Our starting design was an antibody Fv of 234 residues, set against a bacterial peptidase S24/S26A/S26B/S26C domain-containing protein.

The target sequence: MNKFERLKSELAQNGTGKMKAFGSSMLPILKSGSTLTFVRAEGYQIGDIVFCKVKGRYIDAHKVIKMDAHKGYLIANNHGHENGWTRIVYGKVVLGEYQHQVIYRSEVTGAK

The starting design: VH: QVQLVQSGAEVKKPGASVKVSCKASGYTFTSYFIHWVRQAPGQGLEWMGYIYPIISKTKYHQNFKDRVTMTRDTSISTAYMELSRLRSDDTAVYYCARDNPKQGRNAGLAYWGQGTTVTVSS VL: DIVMSQSPSSLSASVGDRVTITCKSSQSLLFEFNKKNYLAWYQQKPGKSPKLLIYWASNRESGVPDRFSGSGSGTDFTLTISSLQPEDFATYYCQQDYDGWTFGQGTKLEIK

Predicted starting complex, target first:
């Protein structure tokens, strides 16, 4: 079972899962080689960093930049490259760690 | 308003355990770290660890890792710190504190409970 | 652990004085990707909980008077009170949150 299928299964079974992510597409928000902790949610918001599937391909950690009631979520990296629309989102990042250093925390959307 | 209200003062004998509670209000409890910091009489601040309630993840300072347990109950927005095998030098005020991350990054401990005095004496 | 050393351990000053407290870390607190120094300053009055003054070395927390300022980068940091007021009698702590969380030993500020 590849790492994406494992994370998908962990999120489905336990509501939370971990995966190491690589690449520069989310710099400076996420650093390559970080361990990301995801939680499954009932819905996602603009600004969430999500594990999803777009056009049959897994995307390990990209941003939700738009929402639509029919198309779902528009996914992009932190440099403006759009992956596309999807309704298939498995979870969002709540914590990013690099060599035990906390480097990312999900931001609170306003509750006021 | 963000508020952290801690349980009352405790007097314990050496070898016992203490469990201090920290009830949070005015914010989404699961979204922020709760840190525990203690201060012995006349001494500085000593970081003990944190819990991240949404995933129940903990990190403990090396000095406490074999004696401290941090937990939470999300249904009542409450964090707990339990310190076991107490010694007289564990006499201190114990604080809970919420962090206040900015742009997804650590940015200090912005909100503090009132403190809980724990006295360990034979 | 990143060790935090404050100096002086205590000082006396008069109302209206400019006061400087220093803090030195055993390693750099500068995160290269966002250029932030993960250093905070706190004020604690007798019998009270600590109060956050400064985060990221130089950012004033909301509600903190502008006579408090922070400066420095890397391993060397300074808290300055530009015109000391009677209510500034307190103990001041620096704290790193770059890797773990550690406090300096504190600086007690007494009014002459």
């Amino acid at each position: 079972m590849n790492k994406f299928e494992r994370l998908k299964s962990e999120l489905a079974q336990n509501g939370t899962g971990k995966m190491k992510a690589f690449g520069s597409s989310m710099l400076p928000i996420l650093k390559s080689g970080s361990t990301l902790t995801f939680v499954r949610a009932e819905g996602y918001q603009i600004g969430d960093i999500v594990f999803c599937k777009v056009k049959g391909r897994y995307i390990d950690a990209h941003k939700v930049i738009k929402m639509d009631a029919h198309k779902g979520y528009l996914i992009a990296n932190n440099h403006g490259h759009e992956n596309g629309w999807t309704r298939i989102v498995y979870g969002k990042v709540v914590l990013g760690e690099y060599q035990h250093q906390v480097i990312y925390r999900s931001e609170v959307t306003g509750a006021k | 308003q963000v508020q952290l209200v801690q349980s009352g003062a405790e007097v314990k004998k050496p070898g016992a355990s203490v469990k201090v509670s920290c009830k949070a209000s005015g914010y989404t409890f699961t979204s922020y770290f709760i840190h525990w910091v203690r201060q012995a009489p006349g001494q500085g601040l000593e970081w003990m660890g944190y819990i991240y309630p949404i995933i129940s993840k903990t990190k403990y300072h090396q000095n406490f890792k074999d004696r401290v347990t941090m937990t939470r109950d999300t249904s009542i927005s409450t964090a707990y710190m339990e310190l076991s095998r107490l010694r007289s030098d564990d006499t201190a005020v114990y604080y809970c504190a919420r962090d206040n991350p900015k742009q997804g990054r650590n940015a200090g401990l912005a909100y503090w409970g009132q403190g809980t005095t724990v006295t360990v004496s034979s | 652990d990143i060790v935090m050393s404050q100096s002086p351990s205590s000082l006396s000053a008069s109302v209206g004085d400019r006061v400087t407290i220093t803090c030195k870390s055993s390693q750099s607190l500068l995160f290269e990707f966002n250029k932030k120094n993960y250093l905070a300053w706190y004020q604690q009055k007798p019998g009270k909980s600590p109060k956050l003054l400064i985060y990221w070395a130089s950012n004033r927390e909301s509600g903190v008077p502008d006579r408090f300022s922070g400066s420095g980068s890397g391993t060397d940091f300074t808290l300055t009170i530009s015109s000391l007021q009677p209510e500034d009698f307190a103990t001041y702590y620096c704290q790193q949150d770059y890797d773990g969380w550690t406090f300096g030993q504190g600086t007690k500020l007494e009014i002459k």

Every structure and every change in binding here was computed, not measured. Binder residues carry H: or L: for the heavy or light chain, target residues have no prefix, and numbering is sequential along each chain, not an antibody scheme.

The heavy chain made most of the contacts. H:F33 lay against L95, V102 and R105, while H:Y52, H:I54 and H:I55 in CDR-H2 covered a largely hydrophobic patch of strand residues: T37, V39, V94 and L95. Salt bridges joined H:K57 to E97 and H:D99 to R105, and CDR-H3 hydrogen-bonded to the target's backbone. From the light chain, L:F33 reached L27 and K31, and L:Y98 met Q101. This design was our first reference, meaning the best so far, on which each variant was built and against which it was compared.

## Variant 1: H:Q103E

We begin in CDR-H3, where H:Q103 hydrogen-bonded to E107 through its backbone. Relative to the reference, H:Q103E was predicted to be neutral for binding. Glutamate kept that bond, which suggests that this contact cared little about the side chain. The reference stood.

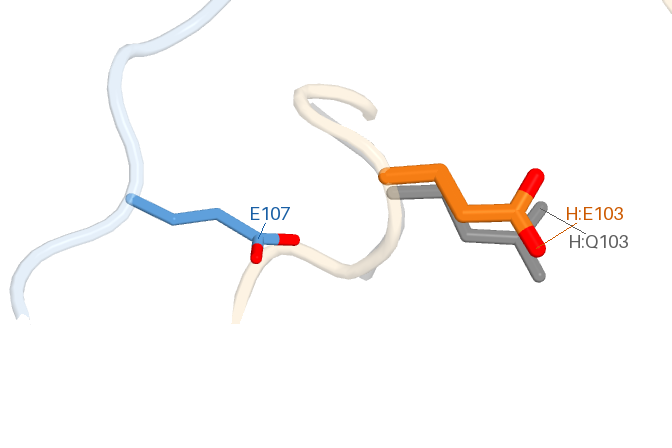
H:Q103E beside E107, with the old side chain in gray, the new one in orange and the target in blue. Only one of the repeated predictions is pictured each time, with dashes for its possible hydrogen bonds; the text goes by what most predictions agree on, which may be fewer bonds.

## Variant 2: H:G104R

Next door, the backbone of H:G104 bonded to R105 and E107. For the H:G104R variant, the computed result was parity with the reference. Arginine lay along Y104, R105 and E107 and formed a salt bridge with E107, while H:Q103 lost its bond there. The gains and losses may have cancelled, and glycine stayed.

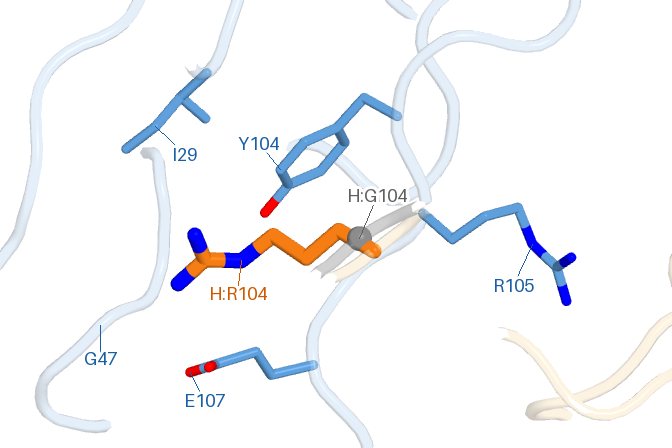
H:G104R with Y104, R105 and E107 among the surrounding target residues.

## Variant 3: H:R105K

H:R105 rested on I103 and hydrogen-bonded to the backbones of P28, I29 and I103. H:R105K appeared inconsequential for predicted binding. Lysine lost those bonds and only grazed I103 and R105, while H:N106 gained a bond to R105. Perhaps arginine's network was worth less than it looked, or the neighbour compensated. The edit was not kept.

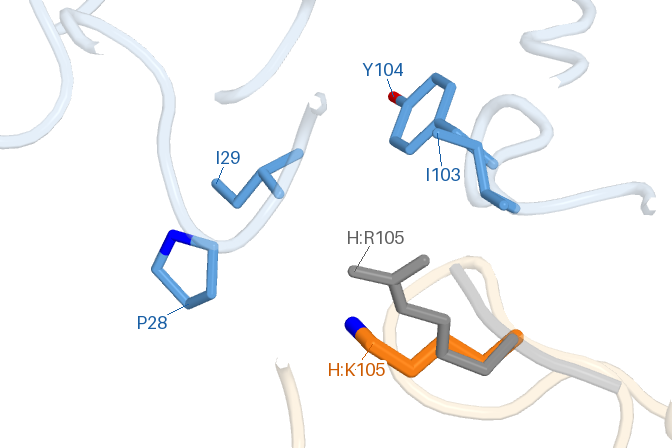
H:R105K near P28, I29, I103 and Y104.

## Variant 4: L:Y98R

Over in CDR-L3, L:Y98 leaned on Q101 and bonded to it through its own backbone. Following L:Y98R, the binder was expected to hold the target more tightly, and this became the reference.

Arginine kept the Q101 bond and added a hydrogen bond to the backbone of Q99. Elsewhere, H:N106 bonded to Q101 and R105, L:F31 met Y98, and H:K57 no longer sat near the like-charged K18, although the backbone bonds from H:Q103 to E107 and H:G104 to R105 went. A long hydrogen-bond donor plausibly suited this target loop, though the wider adjustments may also have helped.

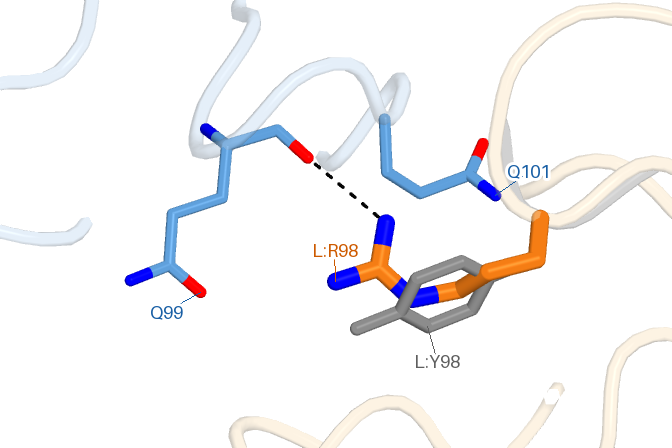
L:Y98R beside Q99 and Q101, with the old binder laid onto the new pose.

## Variant 5: H:R105I and L:R98Y

This variant put isoleucine in place of H:R105, which touched I103 and bonded to its backbone, and restored tyrosine at L:R98, which bonded to Q99 and Q101. The pair left a weaker binder in the prediction and was dropped. Isoleucine merely brushed R105, the Q99 bond disappeared, and L:F31 and L:F33 came away from Y98 and I103. Undoing the previous gain could explain the loss, so we cannot blame isoleucine.

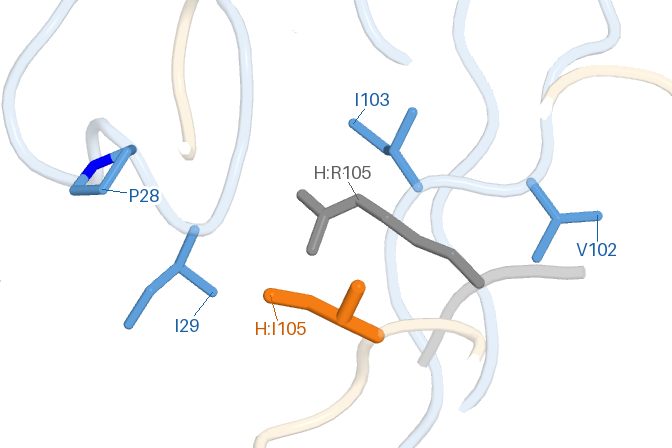
H:R105I with P28, I29, V102 and I103.

## Variant 6: H:S31K

In CDR-H1, H:S31 made only glancing contact with V108. The predicted binding call for H:S31K was no change. Lysine skimmed R105, E107 and V108 without forming a salt bridge, so its charge apparently found no steady partner. Serine stayed.

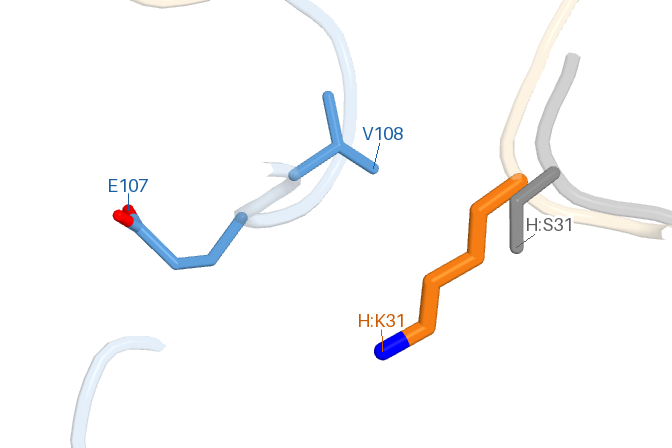
H:S31K near E107 and V108.

## Variant 7: H:S31A

The same serine, at the fringe of V108, next became alanine. H:S31A was modelled as likely neutral for binding relative to the reference. The methyl group did settle against V108, but so small a contact at the rim probably added little. It was not carried forward.

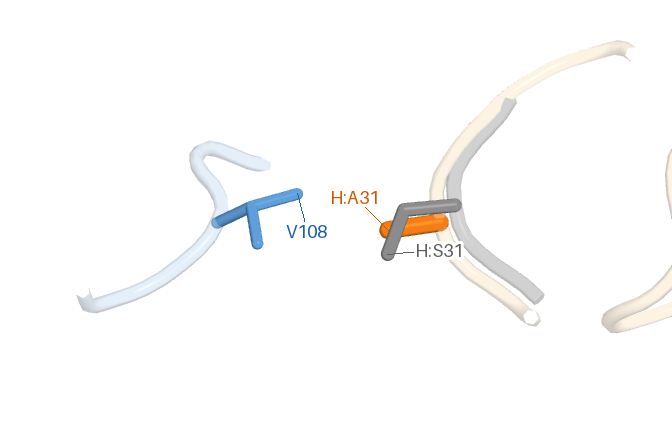
H:S31A beside V108.

## Variant 8: H:N106Y

Back in CDR-H3, H:N106 hydrogen-bonded to Q101 and R105. When binding was computed for H:N106Y, it came out level with the reference, which stood. The ring lay against Q101 and V102 in place of those bonds, L:Y38 gained a bond to Q101, and H:K57 again approached K18. This looked like an even trade of polar bonds for packing.

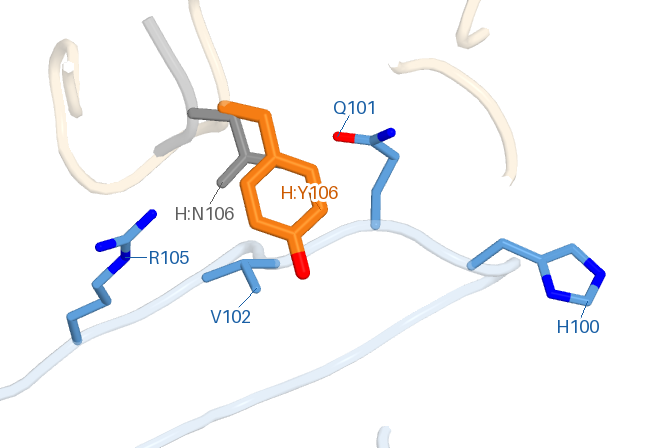
H:N106Y among H100, Q101, V102 and R105.

## Variant 9: H:R105S and L:L30Y

Here serine replaced H:R105, still engaged with I103, and tyrosine replaced L:L30, a CDR-L1 residue with no lasting target contact. Together they appeared beneficial to predicted binding, and both entered the reference.

Serine hydrogen-bonded to the backbone of V102, H:N106 settled against Q101, and L:Y30 stayed without a steady partner. A small polar residue may have let CDR-H3 fit the strand better, but tyrosine could have acted indirectly, and neither edit was tried alone.

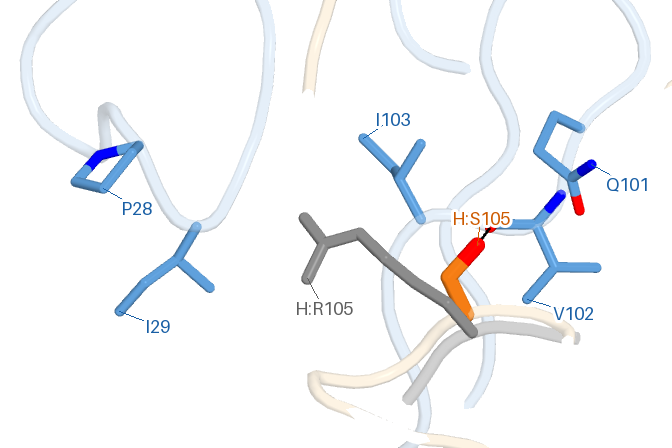
H:R105S with P28, I29, Q101, V102 and I103.

## Variant 10: H:K57F and H:G104W

H:K57 lay on L95 and formed a salt bridge with E97, while H:G104 now bonded backbone to backbone with Y104. Following H:K57F and H:G104W, the binder was expected to bind less tightly, so neither was kept. Phenylalanine gave up L95 and E97 for K18, and tryptophan spread across I103, Y104 and R105, bonding to the last. Losing the salt bridge was a plausible cause, though the edits were not separated.

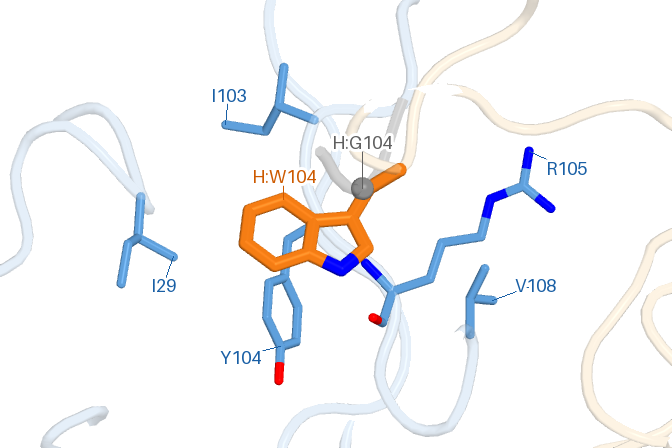
H:G104W with I103, Y104, R105 and V108 nearby.

## Variant 11: H:G104R

Arginine was tried again at H:G104, this time with glycine's backbone paired to Y104. H:G104R left an equally good binder by prediction, and the reference held. Arginine bonded to Y104 and the R105 backbone and bridged to E107, but H:N106 lost its R105 bond and shifted its packing from Q101 to V102. Once more, new contacts seemed to come at a neighbour's expense.

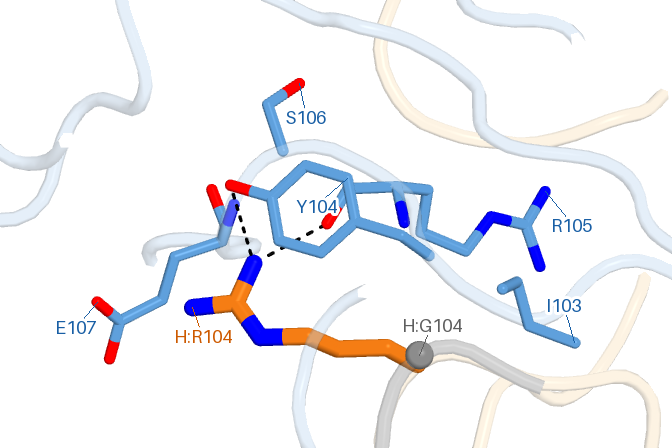
H:G104R along the target stretch from I103 to E107.

## Variant 12: H:N106V

By now H:N106 both rested on Q101 and hydrogen-bonded to Q101 and R105. The predicted binding call for H:N106V was a gain, making this the reference.

Valine gave up those contacts and nestled against V102, while the backbone of H:S105 gained a bond to R105. Tyrosine had also reached V102 without benefit, albeit in an earlier reference, so a compact hydrophobic side chain may have been the better fit to this nonpolar spot.

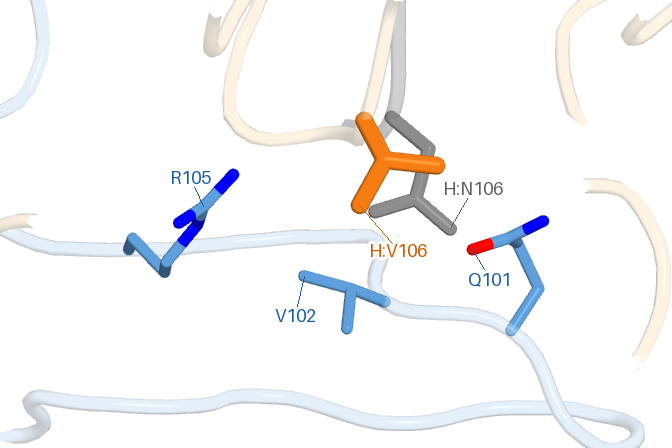
H:N106V beside Q101, V102 and R105.

## Variant 13: H:F33D

The ring of H:F33 in CDR-H1 sat against V102 and R105. Relative to the reference, H:F33D was predicted to be highly detrimental to binding, and it was discarded. Aspartate formed a salt bridge with R105, but the ring's packing vanished, and H:P101 and H:S105 lost their hold on R105. With H:D99 already pairing that arginine, another acid probably could not repay the lost nonpolar surface.

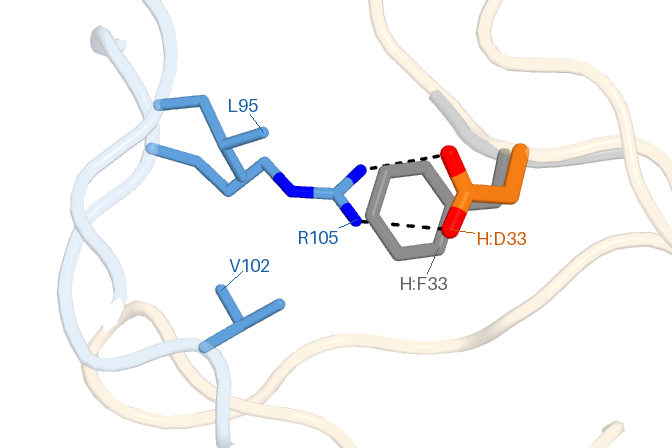
H:F33D with L95, V102 and R105.

## Variant 14: H:I55G and L:F31H

H:I55 touched T37, and L:F31 in CDR-L1 lay across Y98, Q101 and I103. For H:I55G with L:F31H, the computed result was a large loss in binding, and the reference stood. Glycine had no stable contact. Histidine kept Q101 and bonded to the backbone of Y98, but lost the packing against Y98 and I103. The pose shifted, and CDR-H3 lost backbone bonds to Y104 and R105. Removing hydrophobic support at either site, or both, may have unseated the binder.

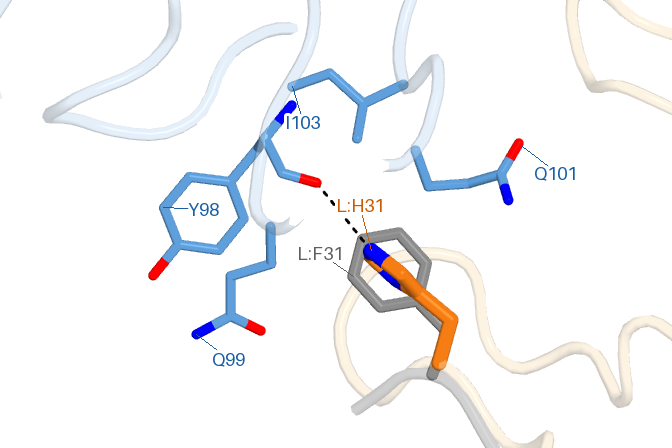
L:F31H near Y98, Q99, Q101 and I103.

## Variant 15: H:Y52H and H:G104N

H:Y52 hydrogen-bonded to the backbone of V94 and pressed against L95 and R105, while H:G104 paired with the backbone of Y104. H:Y52H with H:G104N appeared severely detrimental to predicted binding, and neither was kept. Histidine held no steady contact and H:I54 left V94, despite gains by H:S31 and H:F33 elsewhere. Asparagine preserved the backbone bond and touched Y104, so suspicion fell on the missing tyrosine, though no variant isolated it.

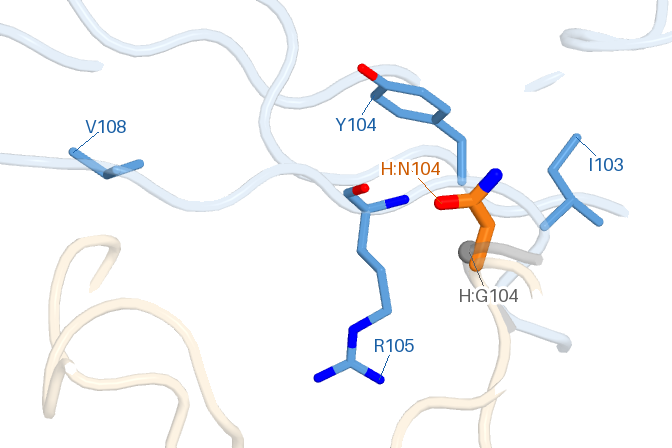
H:G104N with I103, Y104, R105 and V108.

## The final design and its lessons

The overall best was variant 12, carrying L:Y98R, L:L30Y, H:R105S and H:N106V. It was predicted to bind far better than the start, with a confidently modelled interface.

The final design: VH: QVQLVQSGAEVKKPGASVKVSCKASGYTFTSYFIHWVRQAPGQGLEWMGYIYPIISKTKYHQNFKDRVTMTRDTSISTAYMELSRLRSDDTAVYYCARDNPKQGSVAGLAYWGQGTTVTVSS VL: DIVMSQSPSSLSASVGDRVTITCKSSQSLYFEFNKKNYLAWYQQKPGKSPKLLIYWASNRESGVPDRFSGSGSGTDFTLTISSLQPEDFATYYCQQDRDGWTFGQGTKLEIK

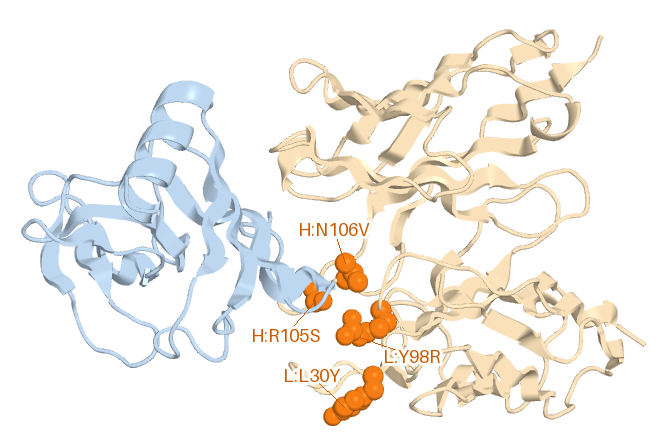
The whole final complex, with the target in pale blue, the binder in pale orange and the side chains that differ from the start as orange spheres.

So what did this target want? The predictions favored hydrophobic cover over its strands, most clearly the ring of H:F33 on V102 and R105. Paired edits suggested the same for H:Y52 by V94 and L95, H:I55 on T37, and L:F31 on Y98 and I103. The salt bridges from H:K57 to E97 and H:D99 to R105 remained, though neither was tested alone.

Around that core, the predictions favored a long donor at L:98 reaching the Q99 backbone, a compact hydrophobe at H:106 against V102 and, alongside L:Y30, a small polar residue at H:105. They gave no reward for added charge at H:31, H:103 or H:104. Above all, they argued against trading well-seated aromatic or aliphatic side chains for smaller or more polar ones, even when a new salt bridge or hydrogen bond came in return.